Side-chain substitutions in a nanobody designed against a UPF0033 domain

A surface that mixes exposed backbone, hydrophobic side chains and charges of both signs poses a difficult chemical problem: a binder must cover the nonpolar groups without leaving the polar ones stripped of water and short of partners. The UPF0033 domain-containing protein from unclassified Desulfobacteraceae presents such a site across a helix and a neighbouring strand. The binder considered here is a nanobody (VHH). All structures and binding outcomes are computed, and none is measured.

Target sequence, possibly one domain of the protein: MLQKNIHHLDIRGAIAPITFLQVNRAFREMKHGEILEIQGDDADTRQDIFQVMNMFHYQIVGIEDRKTFFRICLKKR

Starting nanobody sequence: EVQLVESGGGVVQPGGSLRLSCVASRIIVSKYVMAWYRQTPGNQRDWLATINPKGTLSYADSVKGRFTVSRDNAKNTVYLQMNSLRPEDTALYYCRDDIRGYWGQGTLVTVSS

The two are predicted to dock like this:
């Protein structure tokens, strides 16, 4: 039950427009209250994520930044 | 270049309140995901709160219910209202453009008797 509420998307190494398509599809198909955990690796990918997210109602529930990757957790509203 | 300048830090007793400000230049704060982080010596910067372009507020569990993020678009400023402060809230507090990764210089908050 709890695992069905957390979706994972690893887009390290992806570039636009693939990035846009993957994030959009993953988030659009989620139900209200579900969480998407996105793992990326650079600033361009981070910008792509938030550019897509401007089209949705979401809440950030976690951000983790490391040397070689970041992880952003988004809750669908 | 983008500049973010935090202010409002200081020394406060446990249970007290402080309001931090982040004045931005060369960025329109209402167009970006703006965030507050904090850091203690030897540790990573921890995410605390965000306000997105739509005005949606998000909080880390550790501060939810005690901290409130807001912005004043006319002053191009983001705020962090901190209530019910605890000694573990002692840290250097940073404003960030969370999309592009620009940081302010930080403002120190000390919670001690």
């Amino acid at each position: 039950m709890l695992q069905k509420n957390i979706h994972h998307l690893d887009i390290r190494g992806a570039i636009a427009p693939i990035t846009f398509l993957q994030v959009n599809r993953a988030f659009r198909e989620m139900k209200h209250g579900e969480i998407l955990e996105i793992q990326g690796d650079d600033a361009d990918t981070r910008q792509d994520i938030f550019q897509v997210m401007n089209m949705f109602h979401y809440q950030i529930v976690g951000i983790e930044d490391r040397k070689t990757f970041f992880r952003i957790c988004l809750k669908k509203r | 270049e983008v500049q973010l300048v935090e202010s409002g830090g200081g020394v406060v007793q446990p249970g007290g309140s402080l309001r931090l400000s982040c004045v931005a230049s060369r960025i329109i704060v209402s167009k970006y995901v703006m965030a507050w982080y904090r850091q203690t010596p030897g540790n990573q910067r921890d995410w605390l709160a965000t306000i997105n372009p739509k005005g949606t507020l998000s909080y880390a569990d550790s501060v939810k219910g005690r901290f409130t993020v807001s912005r004043d678009n006319a002053k191009n400023t983001v705020y962090l209202q901190m209530n019910s402060l605890r000694p573990e809230d002692t840290a250097l507090y940073y404003c960030r453009d969370d999309i592009r990764g620009y940081w302010g210089q930080g403002t120190l908050v000390t919670v001690s008797s």

Residues are numbered sequentially along each chain, without an antibody numbering scheme. Every substitution is in the binder, and each candidate is built from and compared with the template, meaning the best design up to that point.

Should the binder carry p.Arg100Gly in CDR3, its predicted affinity for the target falls. Binder Arg100 rests against Gln47 of the target helix, whereas glycine keeps no lasting contact. The missing side chain, a more flexible loop or both may account for the loss. The starting design remains the template.

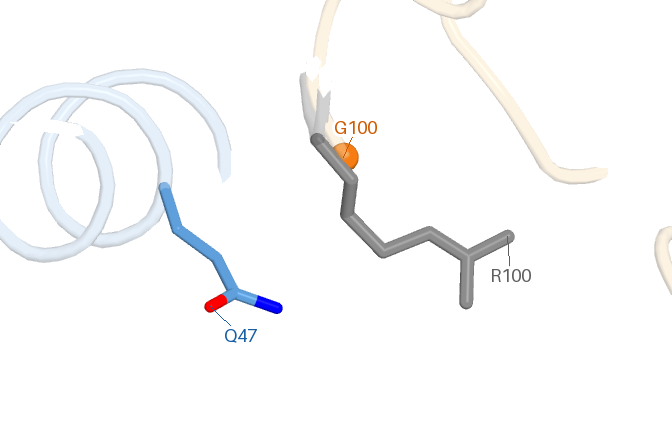
The p.Arg100Gly site beside target Gln47, with the old side chain in gray, the new residue in orange and target residues in blue. These views use one predicted model apiece and draw its polar contacts as dashes; the text follows the consensus of the predictions, so the two can differ.

Computed against the template, p.Arg96Glu in CDR3 is strongly negative for binding. Binder Arg96 forms a salt bridge with target Asp65, despite lying near the like charge of target Arg46. With glutamate, the binder cannot be placed reliably on the target. The charge reversal plausibly turns attraction to Asp65 into repulsion.

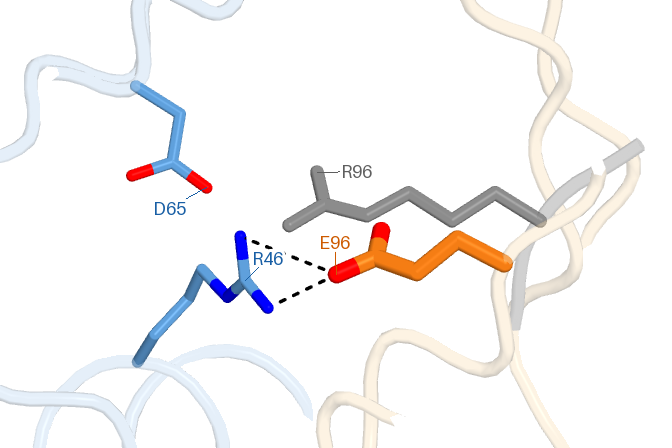
The p.Arg96Glu substitution with target Arg46 and Asp65.

For the CDR2 variant p.Leu57Thr, modelled affinity is lower than that of the template. Both leucine and threonine donate or accept a hydrogen bond with target Gln59 through their own backbone. Because this bond survives, the contacts do not explain the decline.

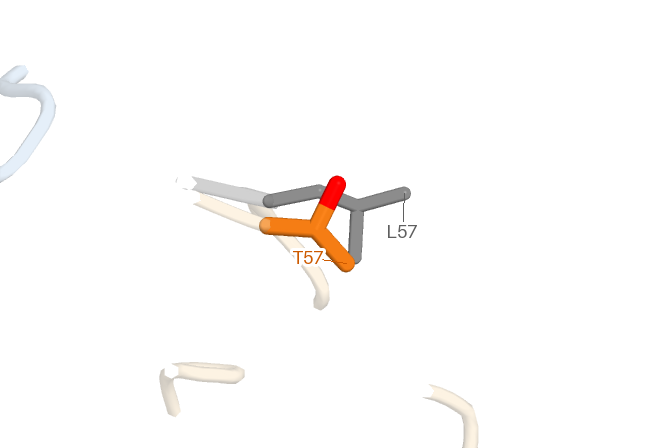
The p.Leu57Thr substitution, with no target residue near enough to be drawn.

The p.Asn52Tyr candidate, altered in CDR2, is set against the template, and its predicted binding is far inferior. Binder Asn52 only grazes target Tyr58, yet tyrosine in its place leaves no dependable model of the complex. The space beside the target strand may be too confined for a rigid aromatic ring.

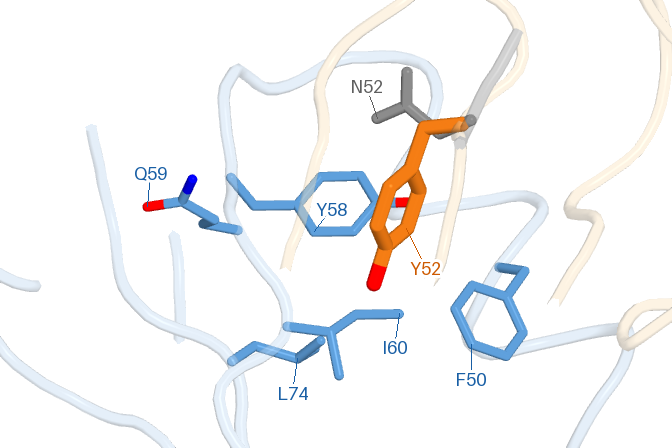
The p.Asn52Tyr variant laid onto the template's pose, with target Phe50, Tyr58, Gln59, Ile60 and Leu74.

Should the binder carry p.Leu57Thr + p.Ser58Asp + p.Arg96Pro, spanning CDR2 and CDR3, its affinity is expected to fall sharply. In the template, binder Leu57 bonds to target Gln59, binder Ser58 lies against target Ile60 and bonds to its backbone, and binder Arg96 pairs with target Asp65. The candidate has no well-defined bound arrangement. Proline cannot keep the salt bridge, but the loss cannot be assigned to any single substitution.

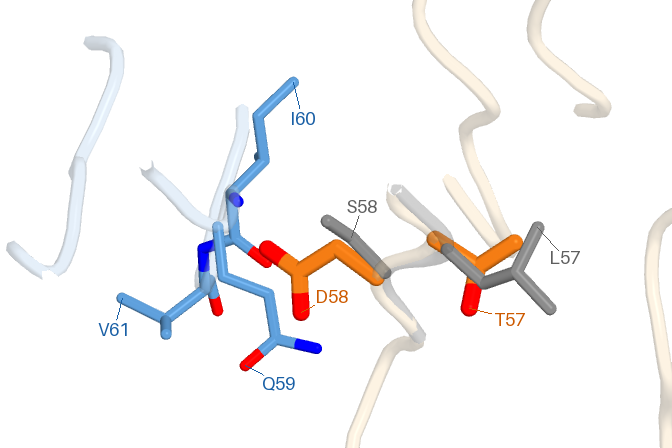
The p.Leu57Thr and p.Ser58Asp substitutions laid onto the template's pose, with target Gln59, Ile60 and Val61.

The computed outcome of p.Val33Ile in CDR1, relative to the template, is negative for binding. Isoleucine meets target Phe50 as valine does, but binder Ile99 loses its own contact with that ring, and binder Lys54 loses a hydrogen bond to the backbone of target Phe56. The extra carbon appears to disturb the fit of the neighbouring loops.

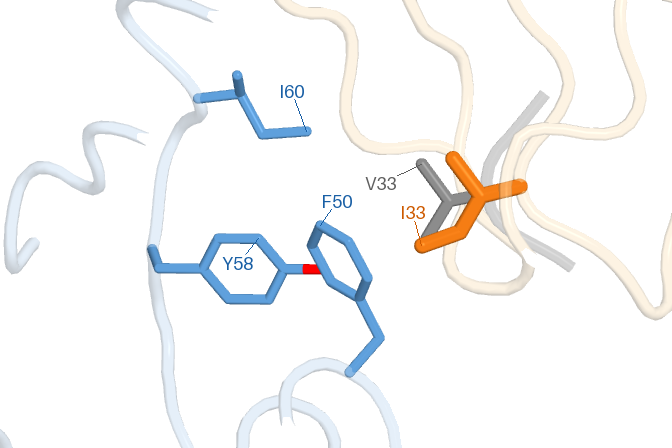
The p.Val33Ile substitution with target Phe50, Tyr58 and Ile60.

For the CDR2 variant p.Ser58Gly, predicted affinity is higher than that of the template. Serine's packing and hydrogen bond with target Ile60 give way to a glancing contact with target Gln59 and Ile60. In exchange, binder Asn52 settles against target Tyr58 and bonds to its backbone, while binder Thr56 meets target Gln59. Removing a side chain probably lets the rest of the loop fit the strand more closely. This candidate becomes the template.

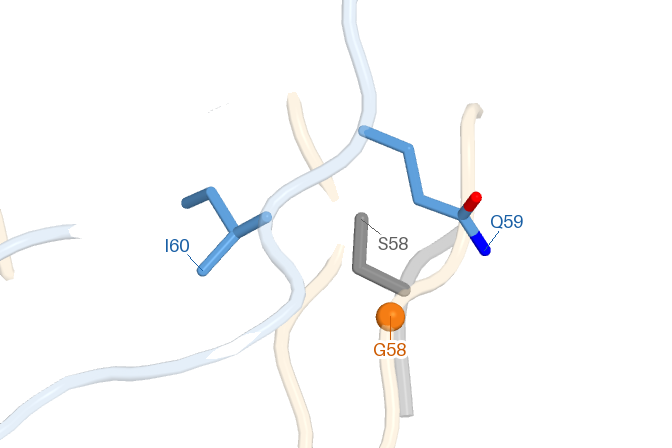
The p.Ser58Gly site with target Gln59 and Ile60.

The p.Val33Gly candidate is set against this new template, and its modelled binding is far inferior. Valine's contact with target Phe50 disappears from CDR1, and binder Lys54 no longer leans on target His57. Since the larger isoleucine is also disfavoured, the position seems to need a hydrophobic group of about valine's size.

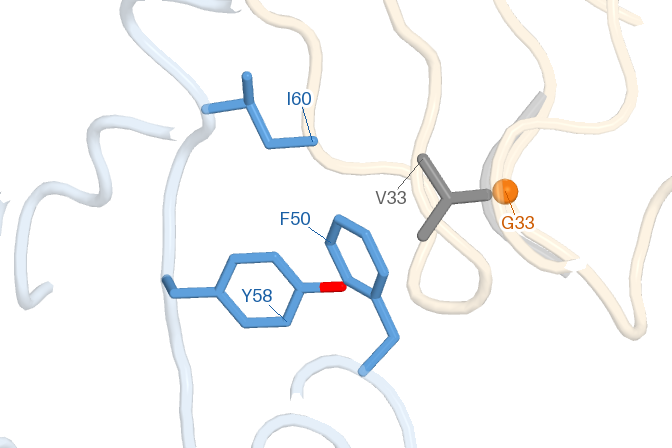
The p.Val33Gly site with target Phe50, Tyr58 and Ile60.

Should CDR2 carry p.Thr56Pro, predicted affinity drops. Proline gives up threonine's contact with target Gln59. Binder Leu57 gains packing against target Tyr58 and Ile60 and a backbone-to-backbone hydrogen bond with the latter, but binder Asn52 loses its hold on target Tyr58, and binder Lys54 leaves target His57. Proline's constrained backbone may reshape the loop, creating contacts worth less than those it breaks.

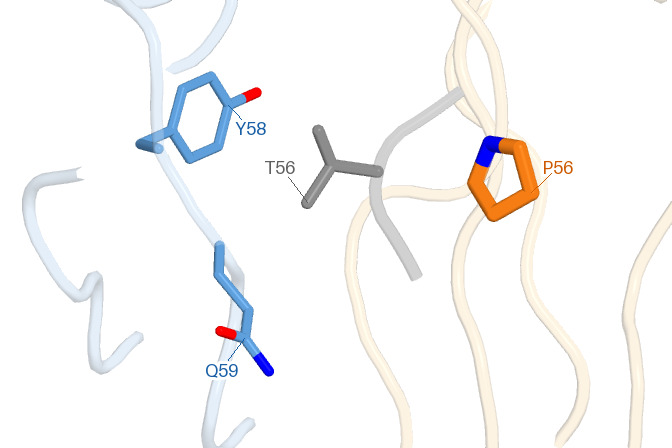
The p.Thr56Pro substitution with target Tyr58 and Gln59.

Computed against the template, p.Lys54Asn + p.Gly58Leu + p.Arg96Thr is strongly negative for binding, and no reliable complex emerges. In the template, binder Lys54 reaches target His57 and the backbone of target Asn54, binder Gly58 skims the strand, and binder Arg96 pairs with target Asp65. Shorter reach or added bulk in CDR2 could be responsible, as could the lost charge in CDR3.

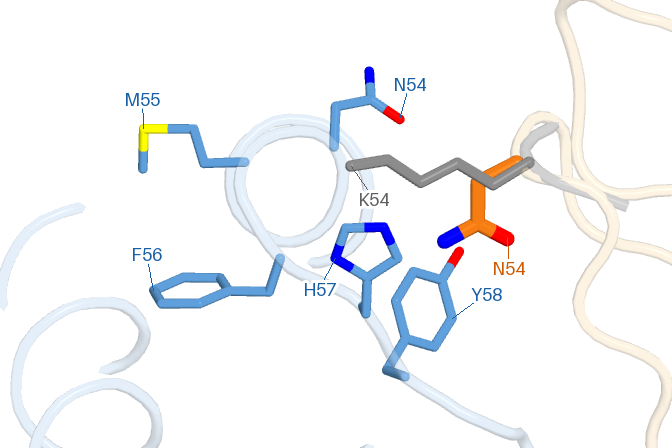
The p.Lys54Asn substitution laid onto the template's pose, with target Asn54, Met55, Phe56, His57 and Tyr58.

For p.Thr50Leu in CDR2, expected affinity is much lower than that of the template. Binder Thr50 sits against target Ile60, while the leucine variant finds no convincing placement. Although leucine is chemically suited to a hydrophobic partner, it may be too large for this position.

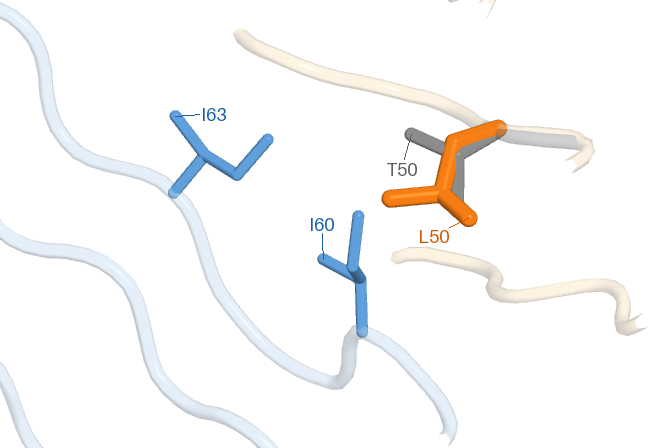
The p.Thr50Leu variant laid onto the template's pose, with target Ile60 and Ile63.

When the CDR2 candidate p.Thr56Gln is set against the template, its computed binding proves far inferior. Threonine's packing against target Gln59 is replaced by marginal contacts with target His57, Tyr58 and Arg77, and binder framework Gln44 loses its hydrogen bond to target Arg66. Both glutamine and proline abandon target Gln59, suggesting that threonine's particular shape suits that contact.

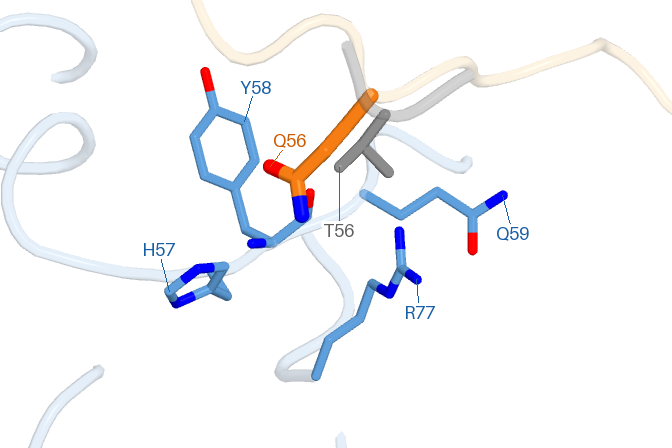
The p.Thr56Gln substitution with target His57, Tyr58, Gln59 and Arg77.

Should the binder carry p.Asp98Glu in CDR3, its predicted affinity rises. Aspartate engages target Arg46 through a salt bridge and a hydrogen bond from the binder backbone. Glutamate keeps the hydrogen bond, lacks the salt bridge in this model and lies against target Phe50 and Ile63. Both acids sit near the like charge of target Asp65, which now loses a hydrogen bond to binder Tyr37. The extra methylene may supply enough nonpolar contact to outweigh these losses. The substitution joins p.Ser58Gly in the template.

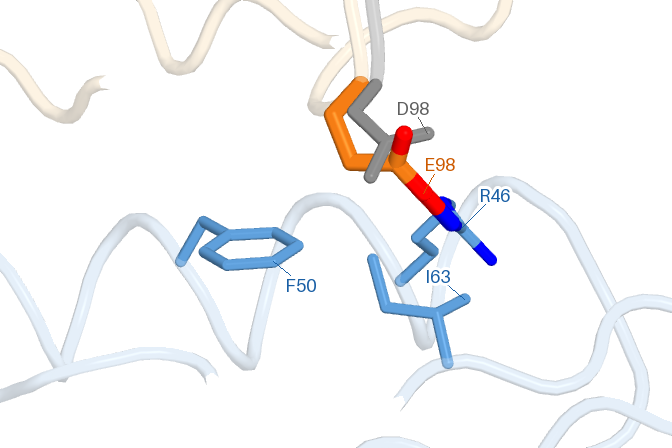
The p.Asp98Glu substitution with target Arg46, Phe50 and Ile63.

Computed against that template, p.Leu57Thr + p.Ile99Asn + p.Arg100Gly is positive for binding. Binder Thr57 keeps the backbone hydrogen bond to target Gln59. In CDR3, the packing of Ile99 against target Gln47 and Phe50, and of Arg100 against Gln47, fades to light contact with the helix. Binder Tyr37 gains a hydrogen bond to target Arg46. Binder Glu98 loses its backbone bond to that arginine and its contact with target Ile63, although it forms the salt bridge in this design, and binder Lys54 loses a bond to the backbone of target Phe56.

A less bulky CDR3 may allow a better arrangement around target Arg46. Two of these substitutions are unfavourable singly in the starting design, but the template has since changed and p.Ile99Asn is not examined alone, so the gain belongs to the combination. All three are carried forward.

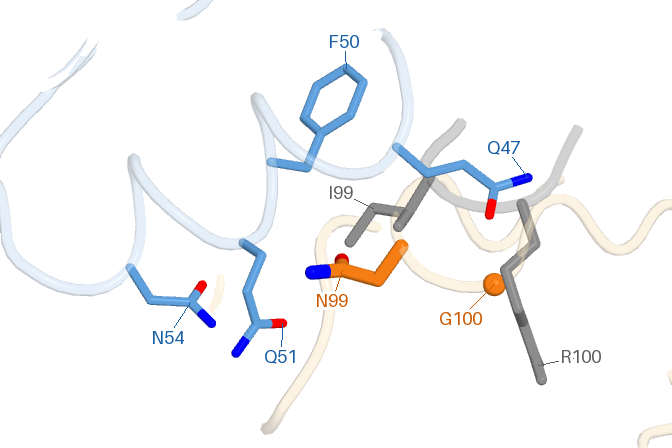
The p.Ile99Asn and p.Arg100Gly substitutions with target Gln47, Phe50, Gln51 and Asn54.

For the CDR2 variant p.Asn52Ser, modelled affinity is much lower than that of the updated template. Asparagine both rests on target Tyr58 and bonds to its backbone, whereas serine only brushes it and is probably too short to do either. A new hydrogen bond and packing between binder Thr56 and target Arg77 do not compensate.

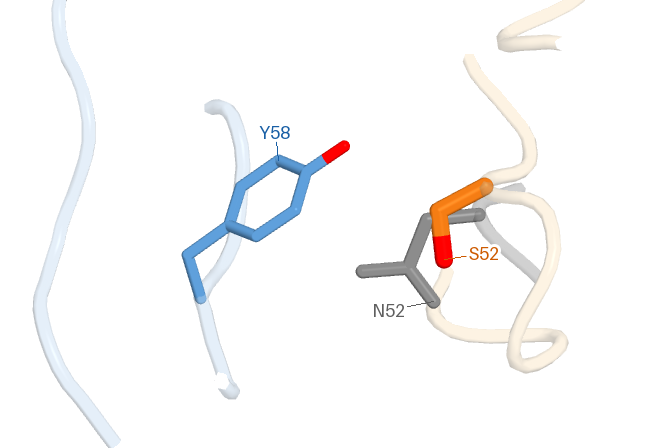
The p.Asn52Ser substitution with target Tyr58.

The p.Asn52Arg candidate is set against the same template, and its predicted binding is far inferior. Arginine preserves both interactions with target Tyr58 and adds hydrogen bonds to the backbone of target Met53 and Phe56. Binder Gln44 and Glu98 regain bonds to target Arg66 and Arg46, respectively, while binder Tyr37 loses its bond to target Arg46 and binder Lys54 leaves target His57. These contacts do not readily explain so large a decline, though confining a long, charged side chain may be costly.

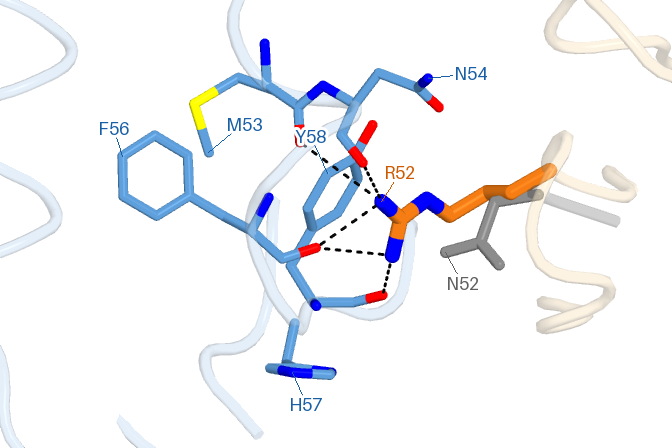
The p.Asn52Arg substitution with target Met53, Asn54, Phe56, His57 and Tyr58.

Should the binder carry p.Asn52Asp + p.Lys54Asn + p.Arg96Gln, its affinity is expected to fall steeply. In CDR2, aspartate scarcely reaches target Tyr58, and the new asparagine lacks lysine's contact with target His57. In CDR3, glutamine forfeits the salt bridge to target Asp65 and merely grazes target Arg46. All three positions lose interactions and the binder becomes more negative, so the individual costs cannot be separated.

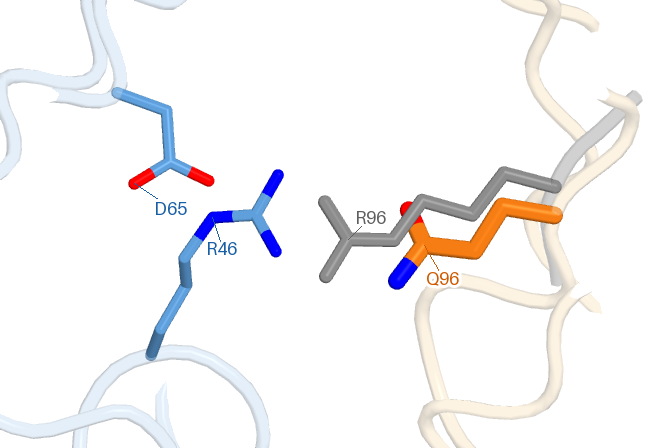
The p.Arg96Gln substitution with target Arg46 and Asp65.

The computed outcome of p.Val33Thr + p.Arg96Pro + p.Glu98Asp, relative to the template, is strongly negative for binding. Binder Val33 in CDR1 and Glu98 in CDR3 ordinarily share target Phe50, while binder Arg96 and Glu98 pair with target Asp65 and Arg46, respectively. The candidate yields no trustworthy bound structure. Loss of the arginine is a plausible contributor, but added polarity beside the ring and a shorter acid may also matter.

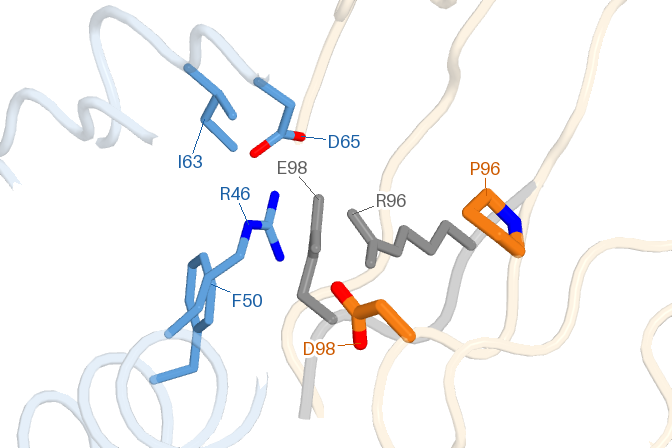
The p.Arg96Pro and p.Glu98Asp substitutions laid onto the template's pose, with target Arg46, Phe50, Ile63 and Asp65.

The best design overall carries p.Leu57Thr + p.Ser58Gly + p.Asp98Glu + p.Ile99Asn + p.Arg100Gly. It is predicted to bind far better than the starting nanobody, and its interface is modelled with confidence.

Final nanobody sequence: EVQLVESGGGVVQPGGSLRLSCVASRIIVSKYVMAWYRQTPGNQRDWLATINPKGTTGYADSVKGRFTVSRDNAKNTVYLQMNSLRPEDTALYYCRDENGGYWGQGTLVTVSS

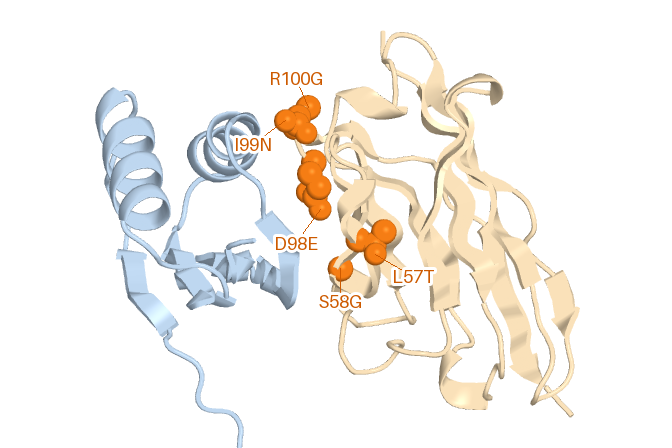
The whole final complex, with the target in pale blue, the binder in pale orange and side chains that differ from the start as orange spheres.

The predictions favour a binder that fits closely along the target strand. In CDR2, this means compact threonines at positions 50 and 56 against target Ile60 and Gln59, an asparagine at 52 bonded to the backbone of target Tyr58, and glycine at 58. Binder Lys54 rests on target His57, and position 57 bonds to target Gln59 through its backbone. In the binder framework, Trp47 covers target Ile60 through Ile63, Tyr37 bonds to target Arg46 and Gln44 meets target Arg66, although none of these three is varied.

Around the target helix and the adjacent charges, the predictions favour a small branched hydrophobic residue, valine, at binder position 33 against target Phe50, arginine at 96 opposite target Asp65, and glutamate at 98 reaching both target Arg46 and Phe50. Binder Thr57, Asn99 and Gly100 are supported only as a set. The models argue against reversing the charge at binder position 96, and every combination that removes it also fares badly. They likewise disfavour more bulk at 50, a larger or smaller residue at 33 or 52, and proline or glutamine at 56, even where the substitution creates new contacts.